# Side-chain swaps in a minibinder against 3-dehydroquinate dehydratase

The target is 3-dehydroquinate dehydratase from Oscillatoriales.

Target sequence: MQYSLLSRFQGAMAGLSFGSRLRLPPEKSVFLSGASPQKENHGSQILLNLKQHQLKGCESEGKDEQFTSSDCESLVIQMTRSLIRCQGLERVDWNQSWQKWQQEQQSSPSGVKEESNLARTRPKSVAEVAVATVPITLLFHEQPAQLQQQLQQGIQVWQESPSCEVLEQAVIAFNSAIALALKEELDPQTLIPTLLNYLDPQIDLHQQLQQVQSLVEQRVSLETARELLLKNSQELAIYSKTEKSWVGSQDTTPIALAFYSFVSTPHNPAIALLRTVEMDPLTPIVSILTGALSGAYNSISSFPLSWRLQLQTTTTSSSPIISAETPAKSRKQSVGETLQKATELFAVWSGVYNTANPFLETDSTLAVAAPNVIHPRQF

Starting binder sequence: MSEFFIRLAEELIEELAKTADPWEQDDFRFLLELIESADNEEDREEAARQFLRFIAEYERRRRR

Modelled complex:
């Protein structure tokens, strides 16, 4: 099925936003039993929470959100704002923007510095960096060498010299899959073999992806696949090299689980996300990764209508101001802002974005010629 | 229309449990959840399309 590039941009960004809002009910451990009494609507309860705009997991306080994904969506928005402002990746602007955002999180309304706010703004794992850099991939998806270079530059704010190989390769592998989806070159049957070319065989993710492909081919149960991937990652982590340039978790298991979920049901992003809700304790980040990848592949129109309608109720598109938003208030706006940012980023990619004033100058920009695939006017 | 697909899916559950492989059982469970949660015509039509796709693939594999 053919989709426009705009709808794939929107799919990736909406998909990660939907993934950031998925929560299992407290009874998540009954998956294996096929429990009938309280489980006949397990996935329906999650979908109902999304339809009713009950996105409390993304608006909850950060002190108990180690597994919440709300901080990832905030990082995506900050990266996207810098990319739009500069119409590309400008390392100085991105570094300054991220530092300013961190300082704003430290300066709570009470004026008290909070170390927990710093921990919330910094990505805690390789997987969170892979999500945070998705906007770079939207903008630079067309040429693999350019994408790789831009991703390496975008992550420098979070690592010290020398670069962390695990971080760089995992970020590149995940984002290369999204780039293939955007170019309509992703074949789920050959995706994993293709991605192995980006990975040193000594990096844990390489073996994890080989296992994912094997488990999908063997058609094992979701629970069996989950257990084997979690068990094997613990054994691989024992033999991993120590990298001092990156202080976050080097565990690539969430990325492997996201590929498992996507490749198992590549044509239906709602089902791919439903697979992820049973992958605790990693569900929060796995859902975001899976949503972004499946959304890029299937476009926004492949998500349930009830989910897509929820994105339209939180738009704040008319605010041109760098708002002096408090951290708590910025979390309330992320759903609508994320979709709006995808549209603006597409305008930048296509060469029609006007940064001077979107409403005071006539939008006499030339019409986009190709409806399905739009090549940027590279500059 | 969702009531028709729900009833059909419920009648197939026991048969699928006997003959479906573990992956098919999980996929069918998620399809049933989408069918039951659809509250508008577009979502019902998509769930029905996915259900028919599942059945076609299930039957195709059994011919091997």
């Amino acid at each position: 099925m053919q989709y426009s590039l705009l709808s794939r941009f929107q799919g990736a960004m909406a998909g990660l936003s939907f993934g950031s809002r998925l929560r299992l009910p407290p009874e998540k451990s009954v998956f294996l039993s096929g429990a009938s009494p309280q489980k006949e609507n397990h996935g329906s309860q999650i979908l109902l929470n999304l339809k009713q705009h009950q996105l409390k997991g993304c608006e909850s306080e950060g002190k108990d959100e180690q597994f919440t994904s709300s901080d990832c969506e905030s990082l995506v928005i900050q990266m996207t704002r810098s990319l739009i402002r500069c119409q590309g990746l400008e390392r100085v602007d991105w570094n300054q923007s991220w530092q300013k955002w961190q300082q704003e999180q430290q300066s709570s309304p009470s004026g008290v510095k909070e170390e927990s706010n710093l921990a919330r703004t910094r990505p805690k794992s390789v997987a969170e960096v892979a999500v945070a850099t998705v906007p770079i991939t939207l903008l630079f998806h067309e040429q693999p060498a350019q994408l790789q270079q831009q991703l390496q530059q975008g992550i420098q704010v979070w690592q010290e010299s020398p670069s962390c190989e695990v971080l760089e390769q995992a970020v590149i592998a995940f984002n290369s899959a999204i780039a293939l989806a955007l170019k309509e070159e992703l074949d789920p049957q050959t995706l994993i073999p293709t991605l192995l070319n980006y990975l040193d065989p000594q990096i844990d993710l390489h073996q994890q992806l080989q296992q994912v492909q094997s488990l999908v081919e063997q058609r094992v149960s979701l629970e069996t696949a989950r257990e084997l991937l979690l068990k094997n990652s613990q054994e691989l982590a024992i033999y991993s090299k120590t990298e001092k340039s990156w202080v976050g978790s080097q565990d690539t298991t969430p990325i492997a689980l996201a590929f498992y979920s996507f490749v198992s049901t590549p044509h239906n992003p709602a089902i791919a996300l439903l697979r992820t809700v049973e992958m605790d304790p990693l569900t929060p980040i796995v859902s975001i990764l899976t949503g972004a990848l499946s959304g890029a592949y299937n476009s926004i129109s492949s998500f349930p209508l009830s989910w897509r309608l929820q994105l339209q109720t939180t738009t704040t598109s008319s605010s041109p101001i760098i708002s002096a938003e408090t951290p708590a208030k910025s979390r309330k706006q992320s759903v609508g802002e994320t979709l709006q940012k995808a549209t603006e980023l597409f305008a930048v990619w296509s060469g029609v974005y006007n940064t001077a004033n979107p409403f005071l100058e006539t939008d006499s920009t030339l019409a986009v010629a190709a409806p399905n695939v739009i090549h940027p006017r590279q500059f | 229309m969702s009531e028709f697909f729900i009833r059909l899916a419920e009648e197939l559950i026991e048969e699928l449990a006997k003959t479906a492989d573990p992956w098919e059982q999980d996929d069918f469970r998620f399809l049933l959840e989408l069918i039951e949660s659809a509250d508008n015509e577009e979502d019902r039509e998509e769930a029905a399309r996915q259900f028919l796709r599942f059945i076609a693939e299930y039957e195709r594999r059994r011919r091997r």

All structures and binding outcomes here are computed predictions, with nothing measured at the bench.

## Proline in place of Arg61

Arg61, in the binder's third helix, rests against the target's Arg219, putting like charges close together. With proline here, predicted binding is much weaker.

Pro61 has no lasting contact with the target, although binder Asp27 gains a hydrogen bond to target Thr265. Proline lacks a backbone NH, so disturbing the helix probably costs more than any relief of charge repulsion returns.

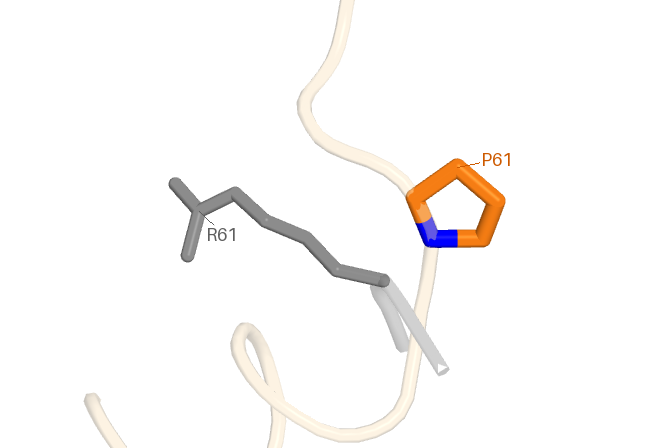
Proline (orange) in place of Arg61 (gray), with the old binder overlaid on the new pose and no target residue (blue in the close-ups) near enough to draw. Each close-up shows one of several predicted models, with close polar atoms joined by dashes; the description keeps to bonds found in a majority of the models.

## Glutamate in place of Trp23

Trp23, in the binder's second helix, lies against target Arg219 and Ser264, and its backbone hydrogen-bonds to that of Arg219. Predicted affinity is far lower with glutamate.

This design cannot be placed reliably on the target, so its contacts are unknown. A charged carboxylate is probably a poor substitute for a large, mostly nonpolar ring here, even with an arginine nearby.

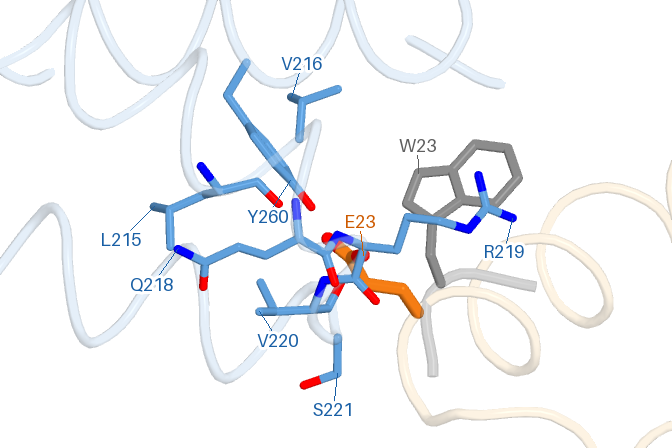
Glutamate in place of Trp23, overlaid on the earlier pose near target Val216, Arg219 and Tyr260.

## Isoleucine in place of Arg29

Binder Arg29 leans on target Phe31 and forms a salt bridge with target Glu278. Swapping it for isoleucine gives much weaker predicted binding.

No trustworthy bound arrangement emerges. The likely problem is that isoleucine has neither the charge nor the reach to pair with Glu278.

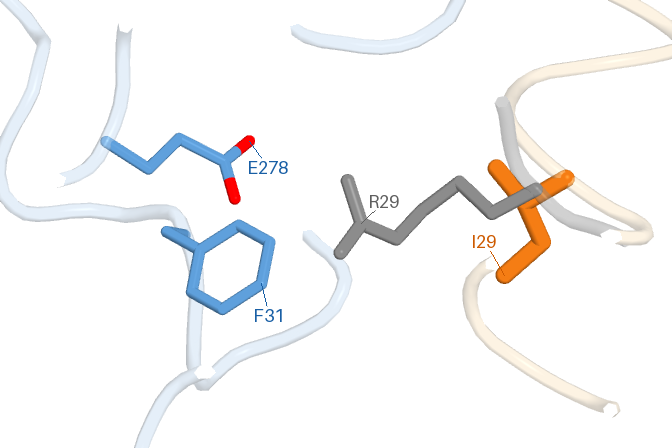
Isoleucine in place of Arg29, overlaid on the earlier pose beside target Phe31 and Glu278.

## Histidine in place of Phe30

The ring of binder Phe30 sits among the target's Leu222, Ile271, Leu274, Arg275 and Glu278. The histidine design has far lower predicted affinity.

Its position on the target is uncertain. Histidine is aromatic too, but it is smaller and more polar, and presumably fits poorly among leucine and isoleucine side chains.

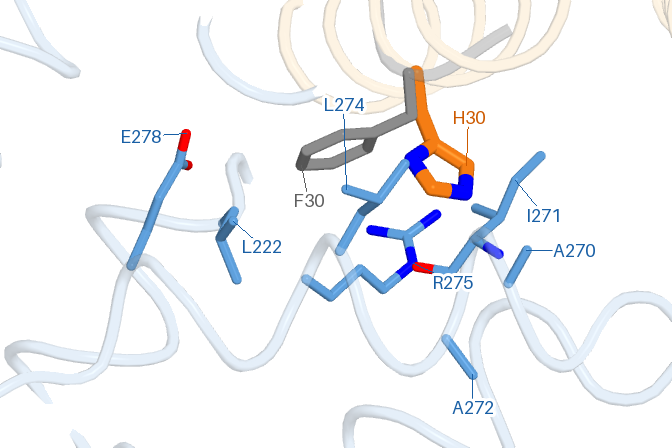
Histidine in place of Phe30, overlaid on the earlier pose among target Leu222, Ile271, Leu274 and Arg275.

## Leucine in place of Asp26

Asp26, a turn earlier on the same binder helix, hydrogen-bonds to the backbone of target Leu222. Leucine makes predicted binding much weaker.

The modelled complex is too uncertain to read contacts from. A leucine beside a leucine sounds reasonable, but the original partner is a polar backbone group, which a hydrocarbon side chain would probably leave unsatisfied.

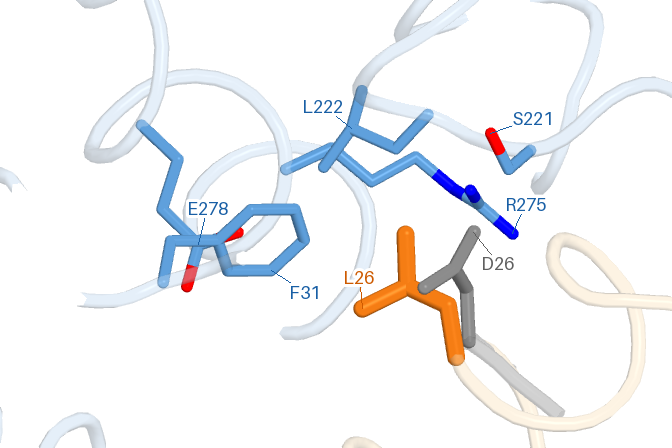
Leucine in place of Asp26, overlaid on the earlier pose near target Ser221, Leu222 and Arg275.

## Arginine in place of Asp43

From the binder's third helix, Asp43 touches target Pro304 and Leu305, and hydrogen-bonds to the backbone of Leu305 and Ser306 and to the Ser306 side chain. With arginine, predicted affinity is much lower.

No dependable binding mode appears. A short carboxylate suits the free NH groups at the start of a target helix, whereas arginine likely brings the wrong charge and too much bulk.

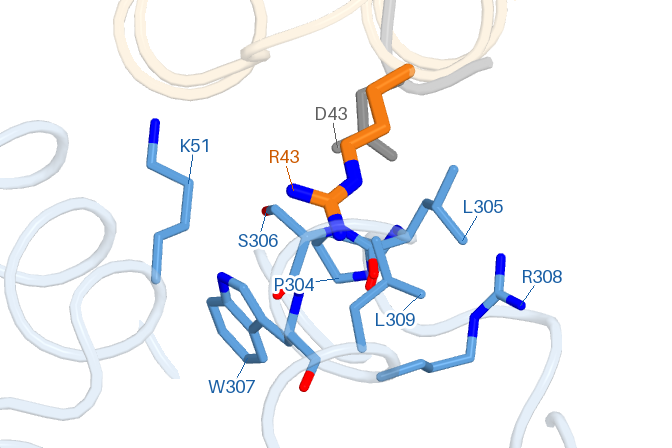
Arginine in place of Asp43, overlaid on the earlier pose near target Pro304, Leu305, Ser306 and Arg308.

## Histidine in place of Asp26

This design puts histidine where binder Asp26 bonds to the backbone of target Leu222. Predicted binding comes out far weaker, and the starting sequence remains the best design so far.

Again the binder's placement is unresolved. Since a polar ring and a nonpolar leucine both fare badly, the site seems to need aspartate's compact shape, its negative charge, or both.

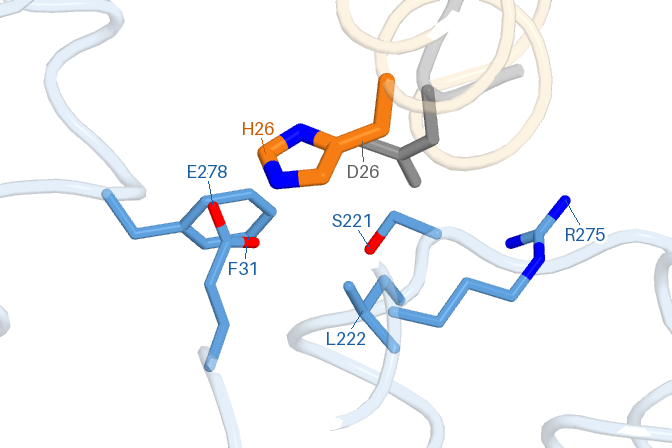
Histidine in place of Asp26, overlaid on the earlier pose near target Ser221, Leu222 and Arg275.

## Methionine in place of Trp23

Here methionine replaces the binder tryptophan that rests on target Arg219 and Ser264. Predicted affinity is higher, and this becomes the best design so far.

Met23 keeps those contacts and the backbone hydrogen bond to Arg219, and also reaches target Val216 and Tyr260. Elsewhere, binder Asp27 gains a hydrogen bond to target Thr265, while binder Glu33, Ser37 and Asn40 lose their packing against target Gly43, Leu47 and Leu305, respectively. A flexible nonpolar chain may fit this patch better than a rigid ring, without the cost of burying a charge as glutamate would.

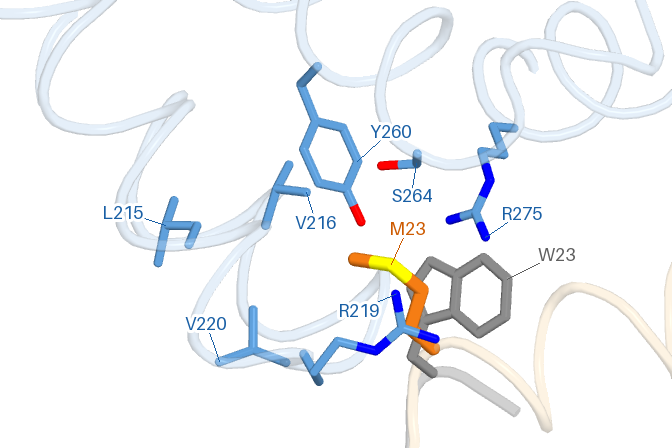
Methionine in place of Trp23, with target Val216, Arg219, Tyr260 and Ser264.

## Aspartate in place of Glu46

With Met23 carried forward, this swap shortens Glu46, a residue in the binder's third helix that makes no persistent target contact. The result is stronger predicted binding, so Asp46 joins Met23 in the best design so far.

Asp46 nestles against target Leu305 and hydrogen-bonds to its backbone. The charge is unchanged, which suggests a geometric gain: the shorter chain may hold its carboxylate in a better position, with less flexibility to give up.

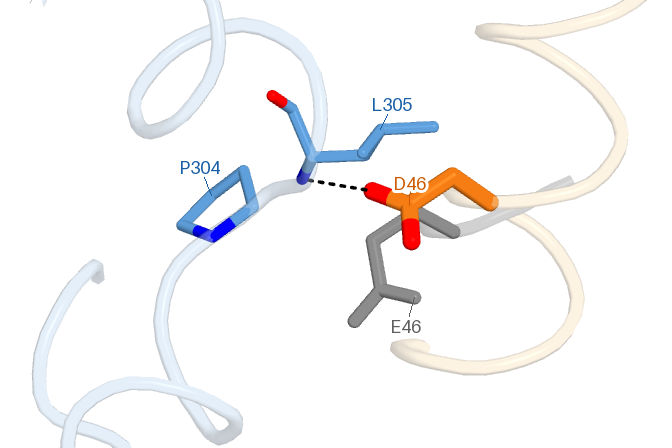
Aspartate in place of Glu46, with the old binder overlaid on the new pose beside target Pro304 and Leu305.

## Lysine in place of Gln50

Binder Gln50 only grazes the target's Asn268, Ser302, Phe303 and Pro304. Lysine leaves predicted affinity far lower than that of the best design so far, and the swap is dropped.

Lys50 retains just a faint contact with Ser302. The contacts do not explain a loss this large, though an unpaired positive charge near the interface could contribute.

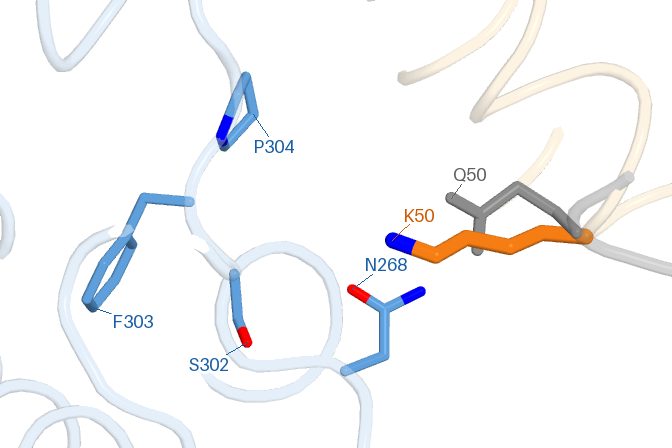
Lysine in place of Gln50, with target Asn268, Ser302, Phe303 and Pro304.

## Asparagine in place of Asp27

Binder Asp27 hydrogen-bonds to target Thr265 and forms a salt bridge with target Arg275. Predicted binding is about the same with asparagine, so Asp27 stays.

Asn27 hydrogen-bonds to Arg275 and to the backbone of target Ser264, and lies against Thr265. Binder Asp46 also picks up target Pro304, while binder Leu34 loses target Leu274. The new hydrogen bonds plausibly offset the salt bridge, suggesting that the charge itself is dispensable here.

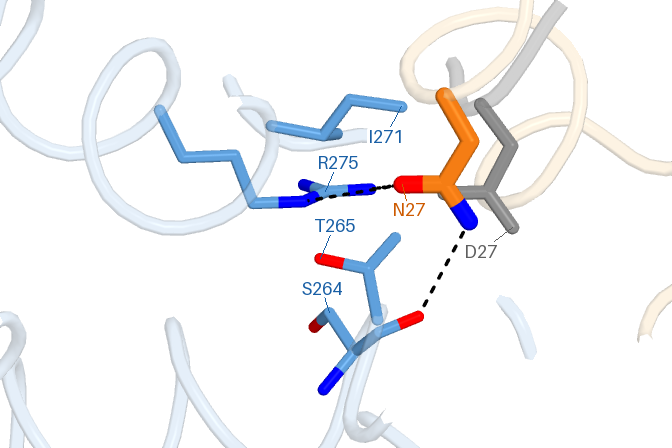
Asparagine in place of Asp27, with target Ser264, Thr265, Ile271 and Arg275.

## Aspartate in place of Phe54

In the best design so far, Phe54 reaches from the binder's third helix to target Ile271. Aspartate gives lower predicted affinity and is not kept.

The binder shifts on the target, and Asp54 merely brushes target His267 and Asn268. Binder Glu33 and Asp43 gain packing against target Leu47 and Ser306, respectively, but this apparently cannot make up for the lost nonpolar cover over Ile271.

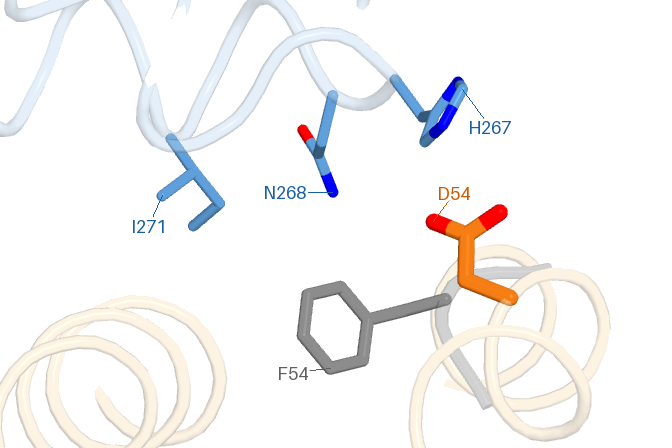
Aspartate in place of Phe54, with target His267, Asn268 and Ile271.

## Isoleucine in place of Glu33

Glu33, in the binder's second helix, now touches target His42 and hydrogen-bonds to it. Isoleucine leaves predicted affinity essentially unchanged, and Glu33 is retained.

Ile33 makes no consistent contact with the target. The His42 interaction therefore seems to add little, perhaps because water can satisfy both partners about as well.

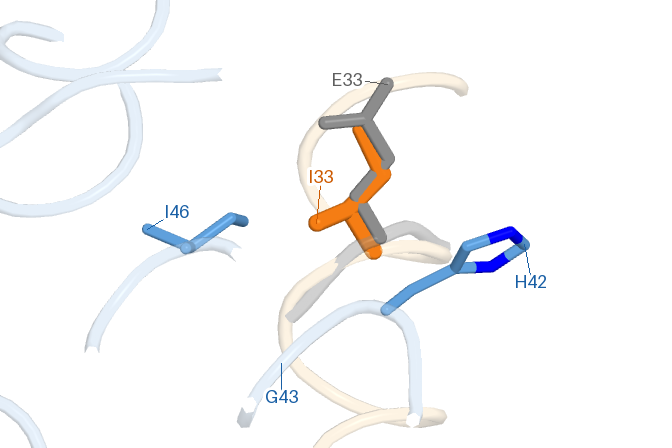
Isoleucine in place of Glu33, with target His42, Gly43 and Ile46.

## The design with Met23 and Asp46

The best design overall carries methionine in place of Trp23 and aspartate in place of Glu46. Its predicted binding is much stronger than the starting binder's, and its interface is modelled with confidence.

Final binder sequence: MSEFFIRLAEELIEELAKTADPMEQDDFRFLLELIESADNEEDREDAARQFLRFIAEYERRRRR

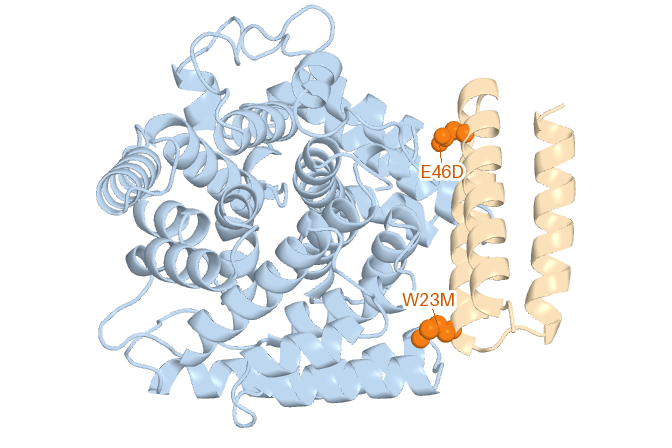
The final complex, with the target pale blue, the binder pale orange, and the Met23 and Asp46 side chains as orange spheres.

## What this target wants from a binder

On the binder's second helix, the predictions favor a flexible nonpolar methionine at position 23, facing target Val216 and Arg219, and phenylalanine at 30, among target Leu222, Ile271 and Leu274. They also favor aspartate at 26 for the Leu222 backbone and arginine at 29 for target Glu278. Position 27 accepts aspartate or asparagine beside target Arg275, and position 33 tolerates losing its contact.

On the third helix, they favor aspartates at 43 and 46 near target Leu305, though Asp46 is the one bonded to that backbone in the final model, and phenylalanine at 54 against target Ile271.

The predictions argue against acidic residues at binder positions 23 and 54, histidine at 30, bulkier replacements for Asp26, isoleucine at 29, positive charges at 43 and 50, and proline at 61.